Nanobody interface with archaeal ribosomal protein uS10

The starting design was a 115-residue nanobody modelled against an archaeal uS10, a protein of the small ribosomal subunit. Its CDR1 lay along a target strand, pairing backbone to backbone, while CDR3 reached across neighbouring strands. All structures and binding outcomes here were predicted, with no affinity measurements behind them.

Target: MLVIVMPARTTRAPQHPRRGIREVKITLISRDHRILTKIAEELRQKALDKGVRVRGPIPLPTRRLIIPIRRSPDGRGTETIDHWEMRIHKRVLYIELTTPEILRDIMKTEFPTEVEVEMRMIER

Starting nanobody: EVQLVESGGGLVQTGDSLRLSCAASGSIIINVRMAWFRQAPGKQRELVARVRNNRNPSYADFAKVRFTISRDTAKQTVYLQMSSLRPEDTAVYYCAVERLAQRYWGQGTQVTVSS

Computed backbone of the complex, before any changes:
């Protein structure tokens, strides 16, 4: 059986992380799913414009919080309780740090106050 | 995980000022709230102040005049400037990061105000 190096097979061009290359994991959290989608897309496009590999945005399960509140403004009718639902949305991106420009662009991004951001370095 | 380390506590006299610091490490966090709480012996832990991005600080009633919270996002540090200290301010002061649905605590720093 002759083994031949195939230069361009799309079914064999994997999209997995490369070993020894650092990534930044960016977690975006908000009550507003629309602004999360917008910010995640912006970050993804910055990576693609620099020719940098990116995974995501990966949506994580939406967390639902039930908040009991009292209906009476003066405390009378304390037995009357409303339940408010708060939804917490999350997106994750992984961006390879193959150029110093991409990390600078990410750090200069002005994140809206509605979006909580956590960034952590990951080595592959 | 974000780790929180408080510093700046100690023994002071009534009327003194003291500045507490809380350093966050492990990750870069943006647009989360950071807060100071305190717990006196035999009492429940209570909010002192909170801030997000060094904007829109809020304070408990006892702290509005005498305490100032601030944040240096570049250093991932939050401060509590306390002035005109009174013996009733004696407590362990805790730093917290408040994420949506989650709160992380530091180890606390003791503040003791003698008369």
């Amino acid at each position: 059986m002759l083994v031949i190096v195939m230069p361009a097979r799309t079914t064999r061009a994997p999209q997995h992380p490369r070993r020894g290359i650092r990534e930044v994991k960016i977690t975006l959290i908000s009550r507003d799913h629309r602004i999360l989608t917008k910010i995640a897309e912006e970050l993804r496009q910055k990576a693609l414009d620099k020719g940098v590999r990116v995974r995501g945005p990966i949506p994580l399960p939406t967390r639902r919080l039930i908040i009991p509140i009292r209906r009476s403004p003066d405390g009378r009718g304390t037995e009357t309780i409303d339940h408010w639902e708060m939804r917490i949305h999350k997106r994750v991106l992984y961006i390879e740090l193959t150029t110093p420009e991409i990390l600078r662009d990410i750090m200069k991004t002005e994140f809206p106050t509605e979006v909580e951001v956590e960034m952590r370095m990951i080595e592959r | 995980e974000v780790q929180l380390v408080e510093s700046g506590g100690g023994l002071v006299q009534t009327g003194d000022s003291l500045r507490l610091s809380c350093a966050a490490s492990g990750s870069i966090i943006i647009n989360v709230r950071m807060a100071w709480f305190r717990q006196a012996p035999g009492k429940q832990r209570e909010l002192v102040a909170r801030v997000r991005n060094n904007r829109n600080p809020s304070y408990a009633d006892f702290a509005k005049v005498r305490f100032t919270i601030s944040r240096d996002t570049a250093k991932q540090t939050v401060y509590l400037q306390m002035s005109s200290l009174r013996p009733e301010d004696t407590a362990v002061y805790y730093c917290a990061v408040e994420r949506l649905a989650q709160r992380y605590w530091g180890q606390g720093t003791q503040v003791t105000v003698s008369s």

Numbering is sequential along each chain, not by an antibody scheme. Mutations always refer to the nanobody, and each candidate was built on and compared with the incumbent, the best design so far.

1. Pro57Ile in CDR2 and Arg103Thr in CDR3 replaced residues without lasting target contacts. The candidate ranked higher and became the incumbent. Neither new residue engaged the target, so any effect was probably indirect; the binder's Arg99 gained a salt bridge to target Glu116.

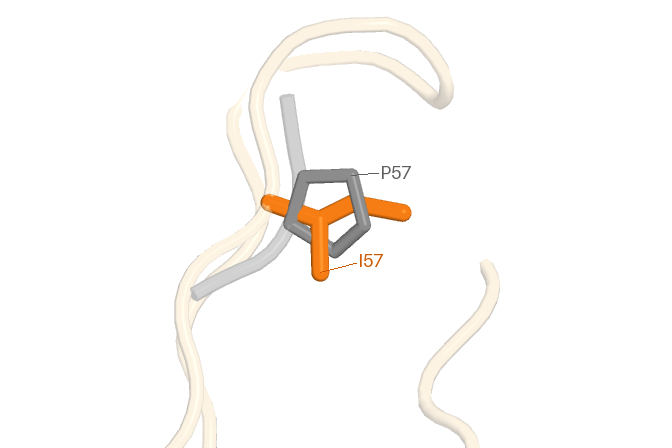
Pro57Ile, with the old binder overlaid on the new pose and no target residue near enough to draw; close-ups show old side chains gray, new ones orange and target residues blue. Here and below, any dashes link polar atoms that lie close in one sampled model; the description keeps to bonds found in a majority of the models.

2. Ser27Leu and Ile29Pro in CDR1 accompanied Arg99Lys in CDR3. Ser27 had hydrogen-bonded to target Glu118 and Arg120, Ile29 had grazed the strand, and Arg99 had bridged Glu116 and Glu118. The result was a predicted loss. Lys99 bridged only Glu118, Leu27 made little contact, and binder Ile28 lost its backbone bond to target Met119, perhaps because proline distorted the loop.

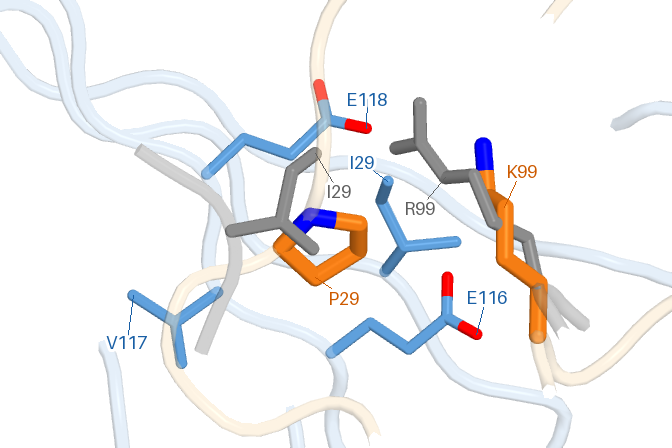
Arg99Lys and Ile29Pro near target Glu116, Val117 and Glu118.

3. Ile29Leu, Asn56Asp and Ala101Leu came next. Ile29 had brushed target Glu116 through Glu118, Asn56 had no steady partner, and Ala101 had skimmed Arg63, Leu65 and Ile88. The set was expected to help and was kept. Leu29 settled against target Glu118 and Leu101 against Arg63, Ile88 and Lys90, suggesting better packing, though no mutation was isolated.

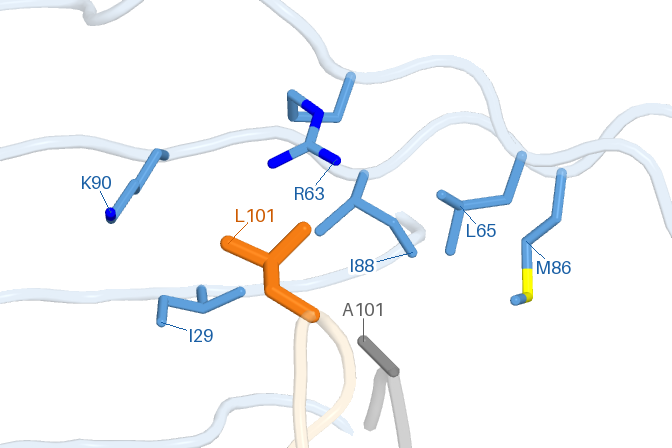
Ala101Leu near target Arg63, Ile88 and Lys90.

4. Leu29Pro, Ile30Phe and Asn31Trp altered CDR1. Leu29 had touched target Glu118, Ile30 had rested on Phe111 and Val117, and Asn31 had hydrogen-bonded to the backbone of Phe111, Pro112 and Val115. A large predicted loss followed, with no reliable placement. Tryptophan probably could not replace a small amide fitted against that target loop.

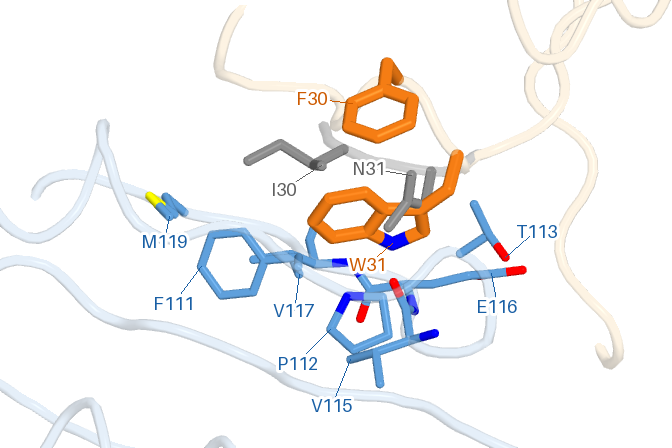
Asn31Trp and Ile30Phe overlaid on the earlier pose, near target Phe111, Pro112 and Val117.

5. Ser27Thr, Ile28Arg and Leu100Ile changed residues that had touched, respectively, target Glu118 and Arg120; Met107 and Met119; and Ile29, Ser30, Ile88 and Glu116. The candidate ranked lower. Thr27 lost serine's hydrogen bonds, Ile100 covered less surface, and Arg28 put a charge against the methionines, a plausible cost on a nonpolar patch.

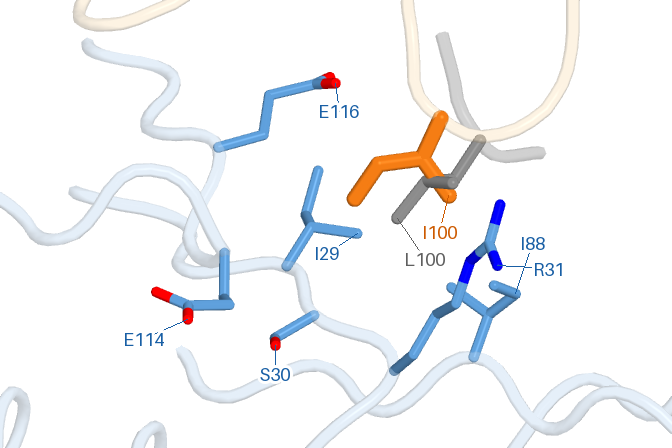
Leu100Ile near target Ile29, Ser30, Ile88 and Glu116.

6. Ile28Leu, Ile30Leu and Leu100Val exchanged aliphatic residues facing target Met107, Phe111 and Val117, and the patch around Ile88. The ranking hardly moved, and the incumbent stayed. Both leucines reached target Met107 and Met119, possibly offsetting Val100, whose packing shrank to Ile88. All three positions kept their backbone bonds.

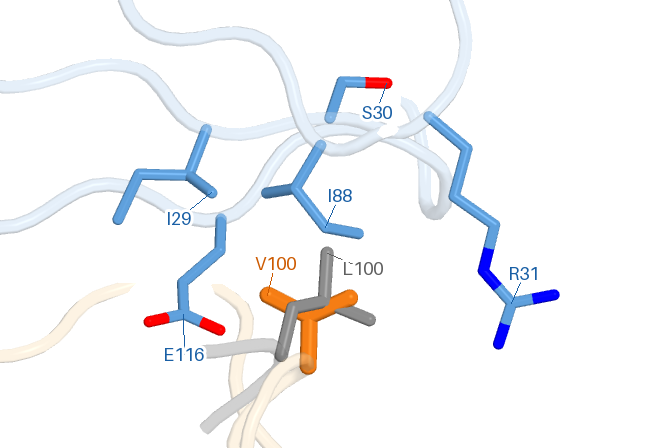
Leu100Val near target Ile29, Ile88 and Glu116.

7. Asn31Ser, Val32Glu and Arg52Ser replaced the amide bonded to the target loop, a valine against target Glu116, and an unengaged CDR2 arginine. Together they were predicted to destabilize the complex severely, leaving its arrangement uncertain. Serine may have been too short to replace asparagine, and Glu32 would have faced a like charge.

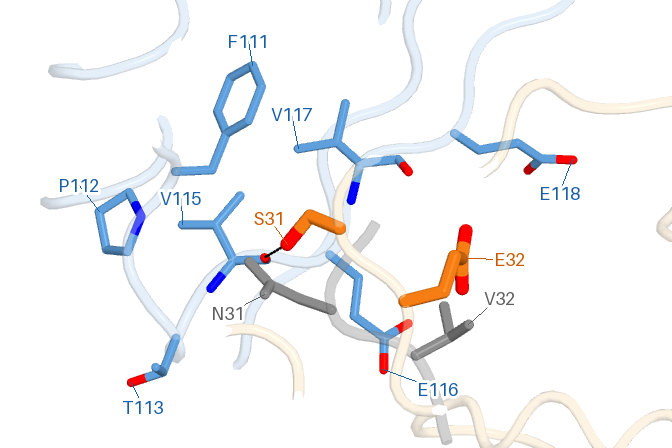
Asn31Ser and Val32Glu near target Pro112, Val115 and Glu116.

8. Arg99Thr and Leu101Ala shortened CDR3 side chains. Arg99 had bridged target Glu116 and Glu118, and Leu101 had lain against Arg63, Ile88 and Lys90. This was a predicted gain, giving a new incumbent. Thr99 only grazed Glu116, but Ala101's backbone bonded to Arg63 and binder Tyr104 hydrogen-bonded to Glu118. Less bulk may have let the loop settle.

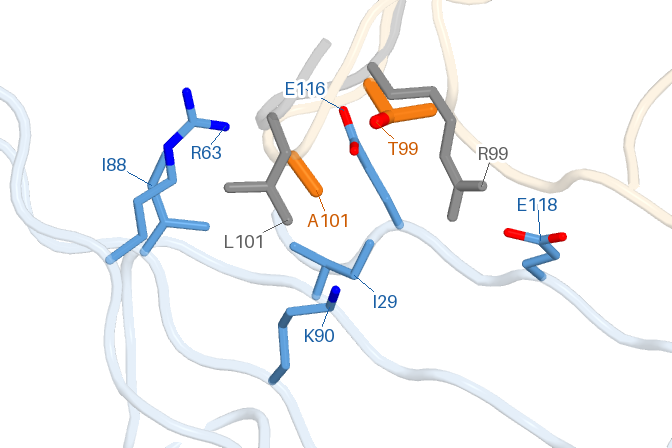
Leu101Ala and Arg99Thr near target Arg63, Glu116 and Glu118.

9. Leu29Ser, Ile30Met and Val32Lys changed the residues on target Glu118, Phe111 and Val117, and Glu116, respectively. The candidate ranked far lower. Met30 reached further and Lys32 formed a salt bridge with Glu118, but binder positions 27 and 29 both left that glutamate. The new charge pair may have displaced a better arrangement.

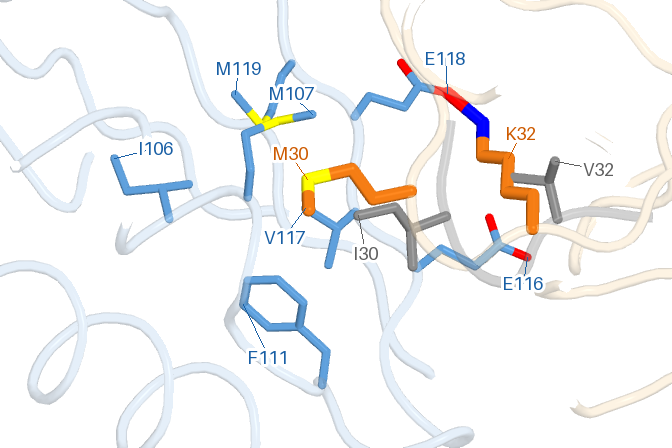
Ile30Met and Val32Lys near target Phe111, Val117 and Glu118.

10. Ser27Met and Ile28Trp enlarged residues that had touched target Glu118 and Met107, respectively. The prediction was essentially unchanged, and neither was kept. Met27 lay along target Glu118 through Arg120, and Trp28 covered Met107, Met119 and Met121. Extra packing may have balanced the lost serine hydrogen bond.

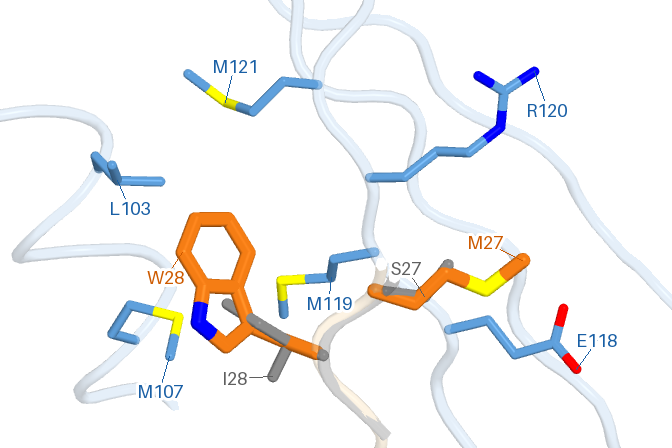
Ile28Trp and Ser27Met near target Met107, Glu118, Met119 and Met121.

11. Ile28Val and Val32Asn replaced side chains resting on target Met107 and Glu116. The pair was expected to hurt. Asn32 hydrogen-bonded to Glu116, but Val28 no longer reached Met107, and CDR3 lost its bonds to target Arg63 and Glu118. Those losses probably outweighed the new bond.

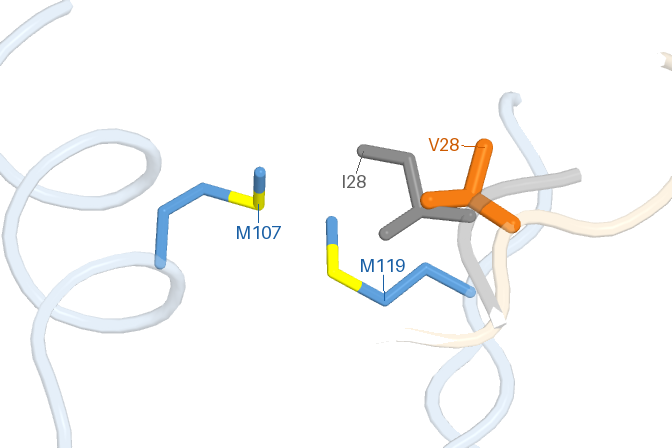
Ile28Val near target Met107 and Met119.

12. Ser58Thr changed a CDR2 residue without steady contacts, and Ala101Ser one whose backbone bonded to target Arg63. The candidate ranked about level, leaving the incumbent in place. Ser101 kept that bond and touched target Lys90, consistent with an interaction needing no particular side chain.

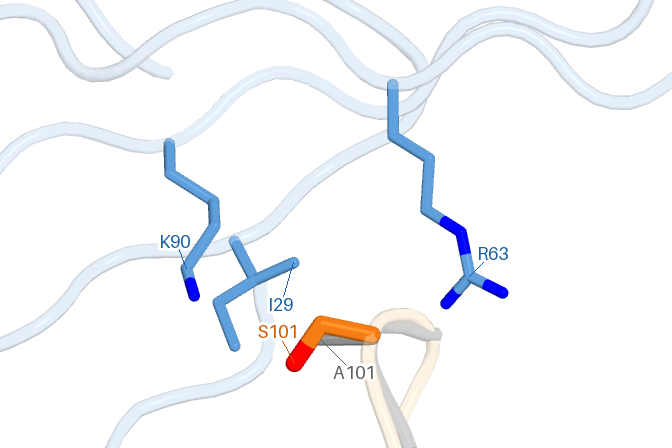
Ala101Ser near target Arg63 and Lys90.

13. Leu29Pro and Asn31Asp altered the contacts with target Glu118 and the Phe111 loop. The predicted loss was large, and no dependable binding geometry emerged. Aspartate resembles asparagine in shape but cannot donate hydrogen bonds to backbone carbonyls. It was the likelier cause, since candidate 2 had still docked with Pro29.

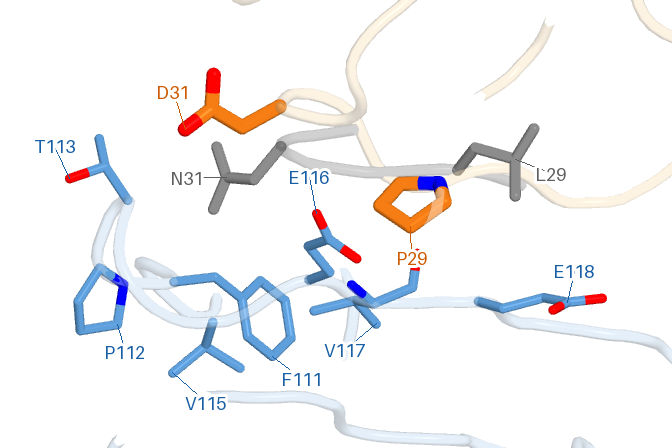
Asn31Asp and Leu29Pro overlaid on the earlier pose, near target Phe111, Pro112, Val115 and Glu118.

14. Leu29Tyr and Tyr104Phe changed partners of target Glu118, which Leu29 had leaned on and Tyr104 had hydrogen-bonded. The candidate ranked lower. Tyr29 supplied its own hydrogen bond to Glu118, while Phe104, lacking the hydroxyl, lost contact. The bond may have been more useful coming from CDR3.

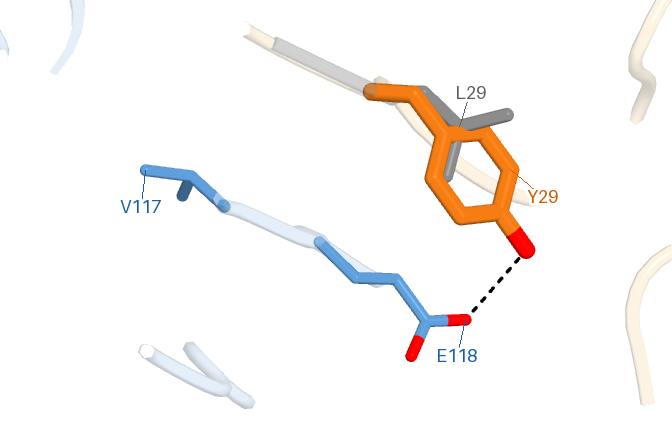
Leu29Tyr near target Val117 and Glu118.

15. Ile30Trp, Asn31Ile and Gln102Ile replaced residues that had touched target Phe111 and Val117, bonded to the loop backbone, and grazed Arg63, respectively. They were expected to hurt badly, and the nanobody could not be placed with confidence. Isoleucine lacks asparagine's hydrogen-bonding amide, and tryptophan may have overfilled its site.

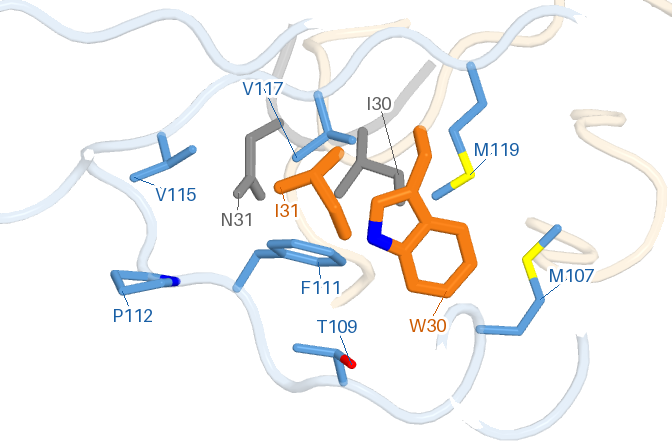
Ile30Trp and Asn31Ile overlaid on the earlier pose, near target Phe111, Val115 and Val117.

16. Ser27Asn and Leu100Glu changed the serine bonded to target Glu118 and the leucine nestled among target Ile29, Ser30, Arg31, Ile88 and Glu116. The candidate ranked far lower. Asn27 preserved the hydrogen bond, whereas Glu100 brought negative charge onto a partly nonpolar patch beside Glu116, making it the likelier problem.

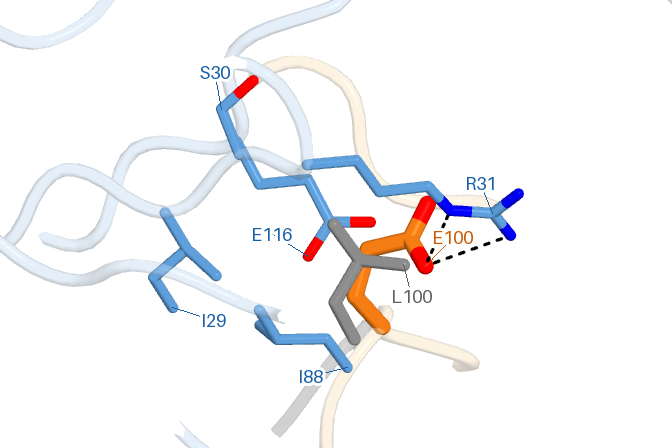
Leu100Glu near target Ile29, Ile88 and Glu116.

The best design was candidate 8, carrying Ile29Leu, Asn56Asp, Pro57Ile, Arg99Thr and Arg103Thr, with position 101 back to alanine. It ranked far above the start, with a confidently predicted interface that included a salt bridge from binder Arg52 to target Glu116.

Final nanobody: EVQLVESGGGLVQTGDSLRLSCAASGSILINVRMAWFRQAPGKQRELVARVRNNRDISYADFAKVRFTISRDTAKQTVYLQMSSLRPEDTAVYYCAVETLAQTYWGQGTQVTVSS

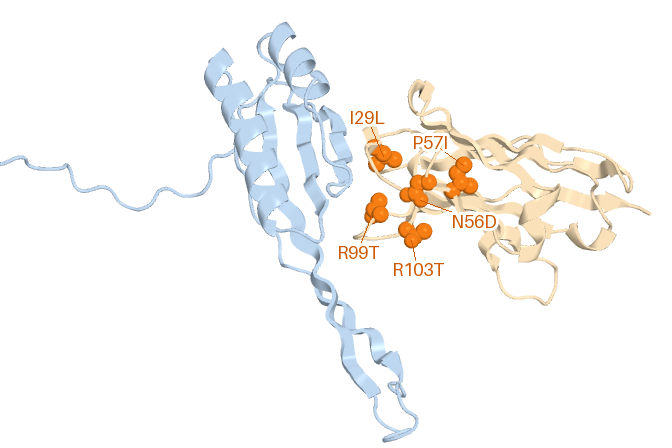
The final complex, target pale blue and binder pale orange, with side chains that differ from the start as orange spheres.

The predictions favor a binder that pairs its backbone with target Val117 and Met119 through positions 30 and 28, using hydrophobic side chains there to cover Met107, Phe111 and Val117. Binder Asn31 appears especially important: every candidate replacing it lost a reliable placement, although it was never mutated alone. They also favor an aliphatic residue at binder position 100 over target Ile88, a small one at 101 near Arg63, and Val32 against Glu116. Target Glu118 was best served by binder Ser27, Leu29 and Tyr104; salt bridges to it did not guarantee a gain. Features to avoid, judging from combined mutations, are proline at binder position 29, aromatic bulk at 30, charge at 28, and acids at 31, 32 or 100.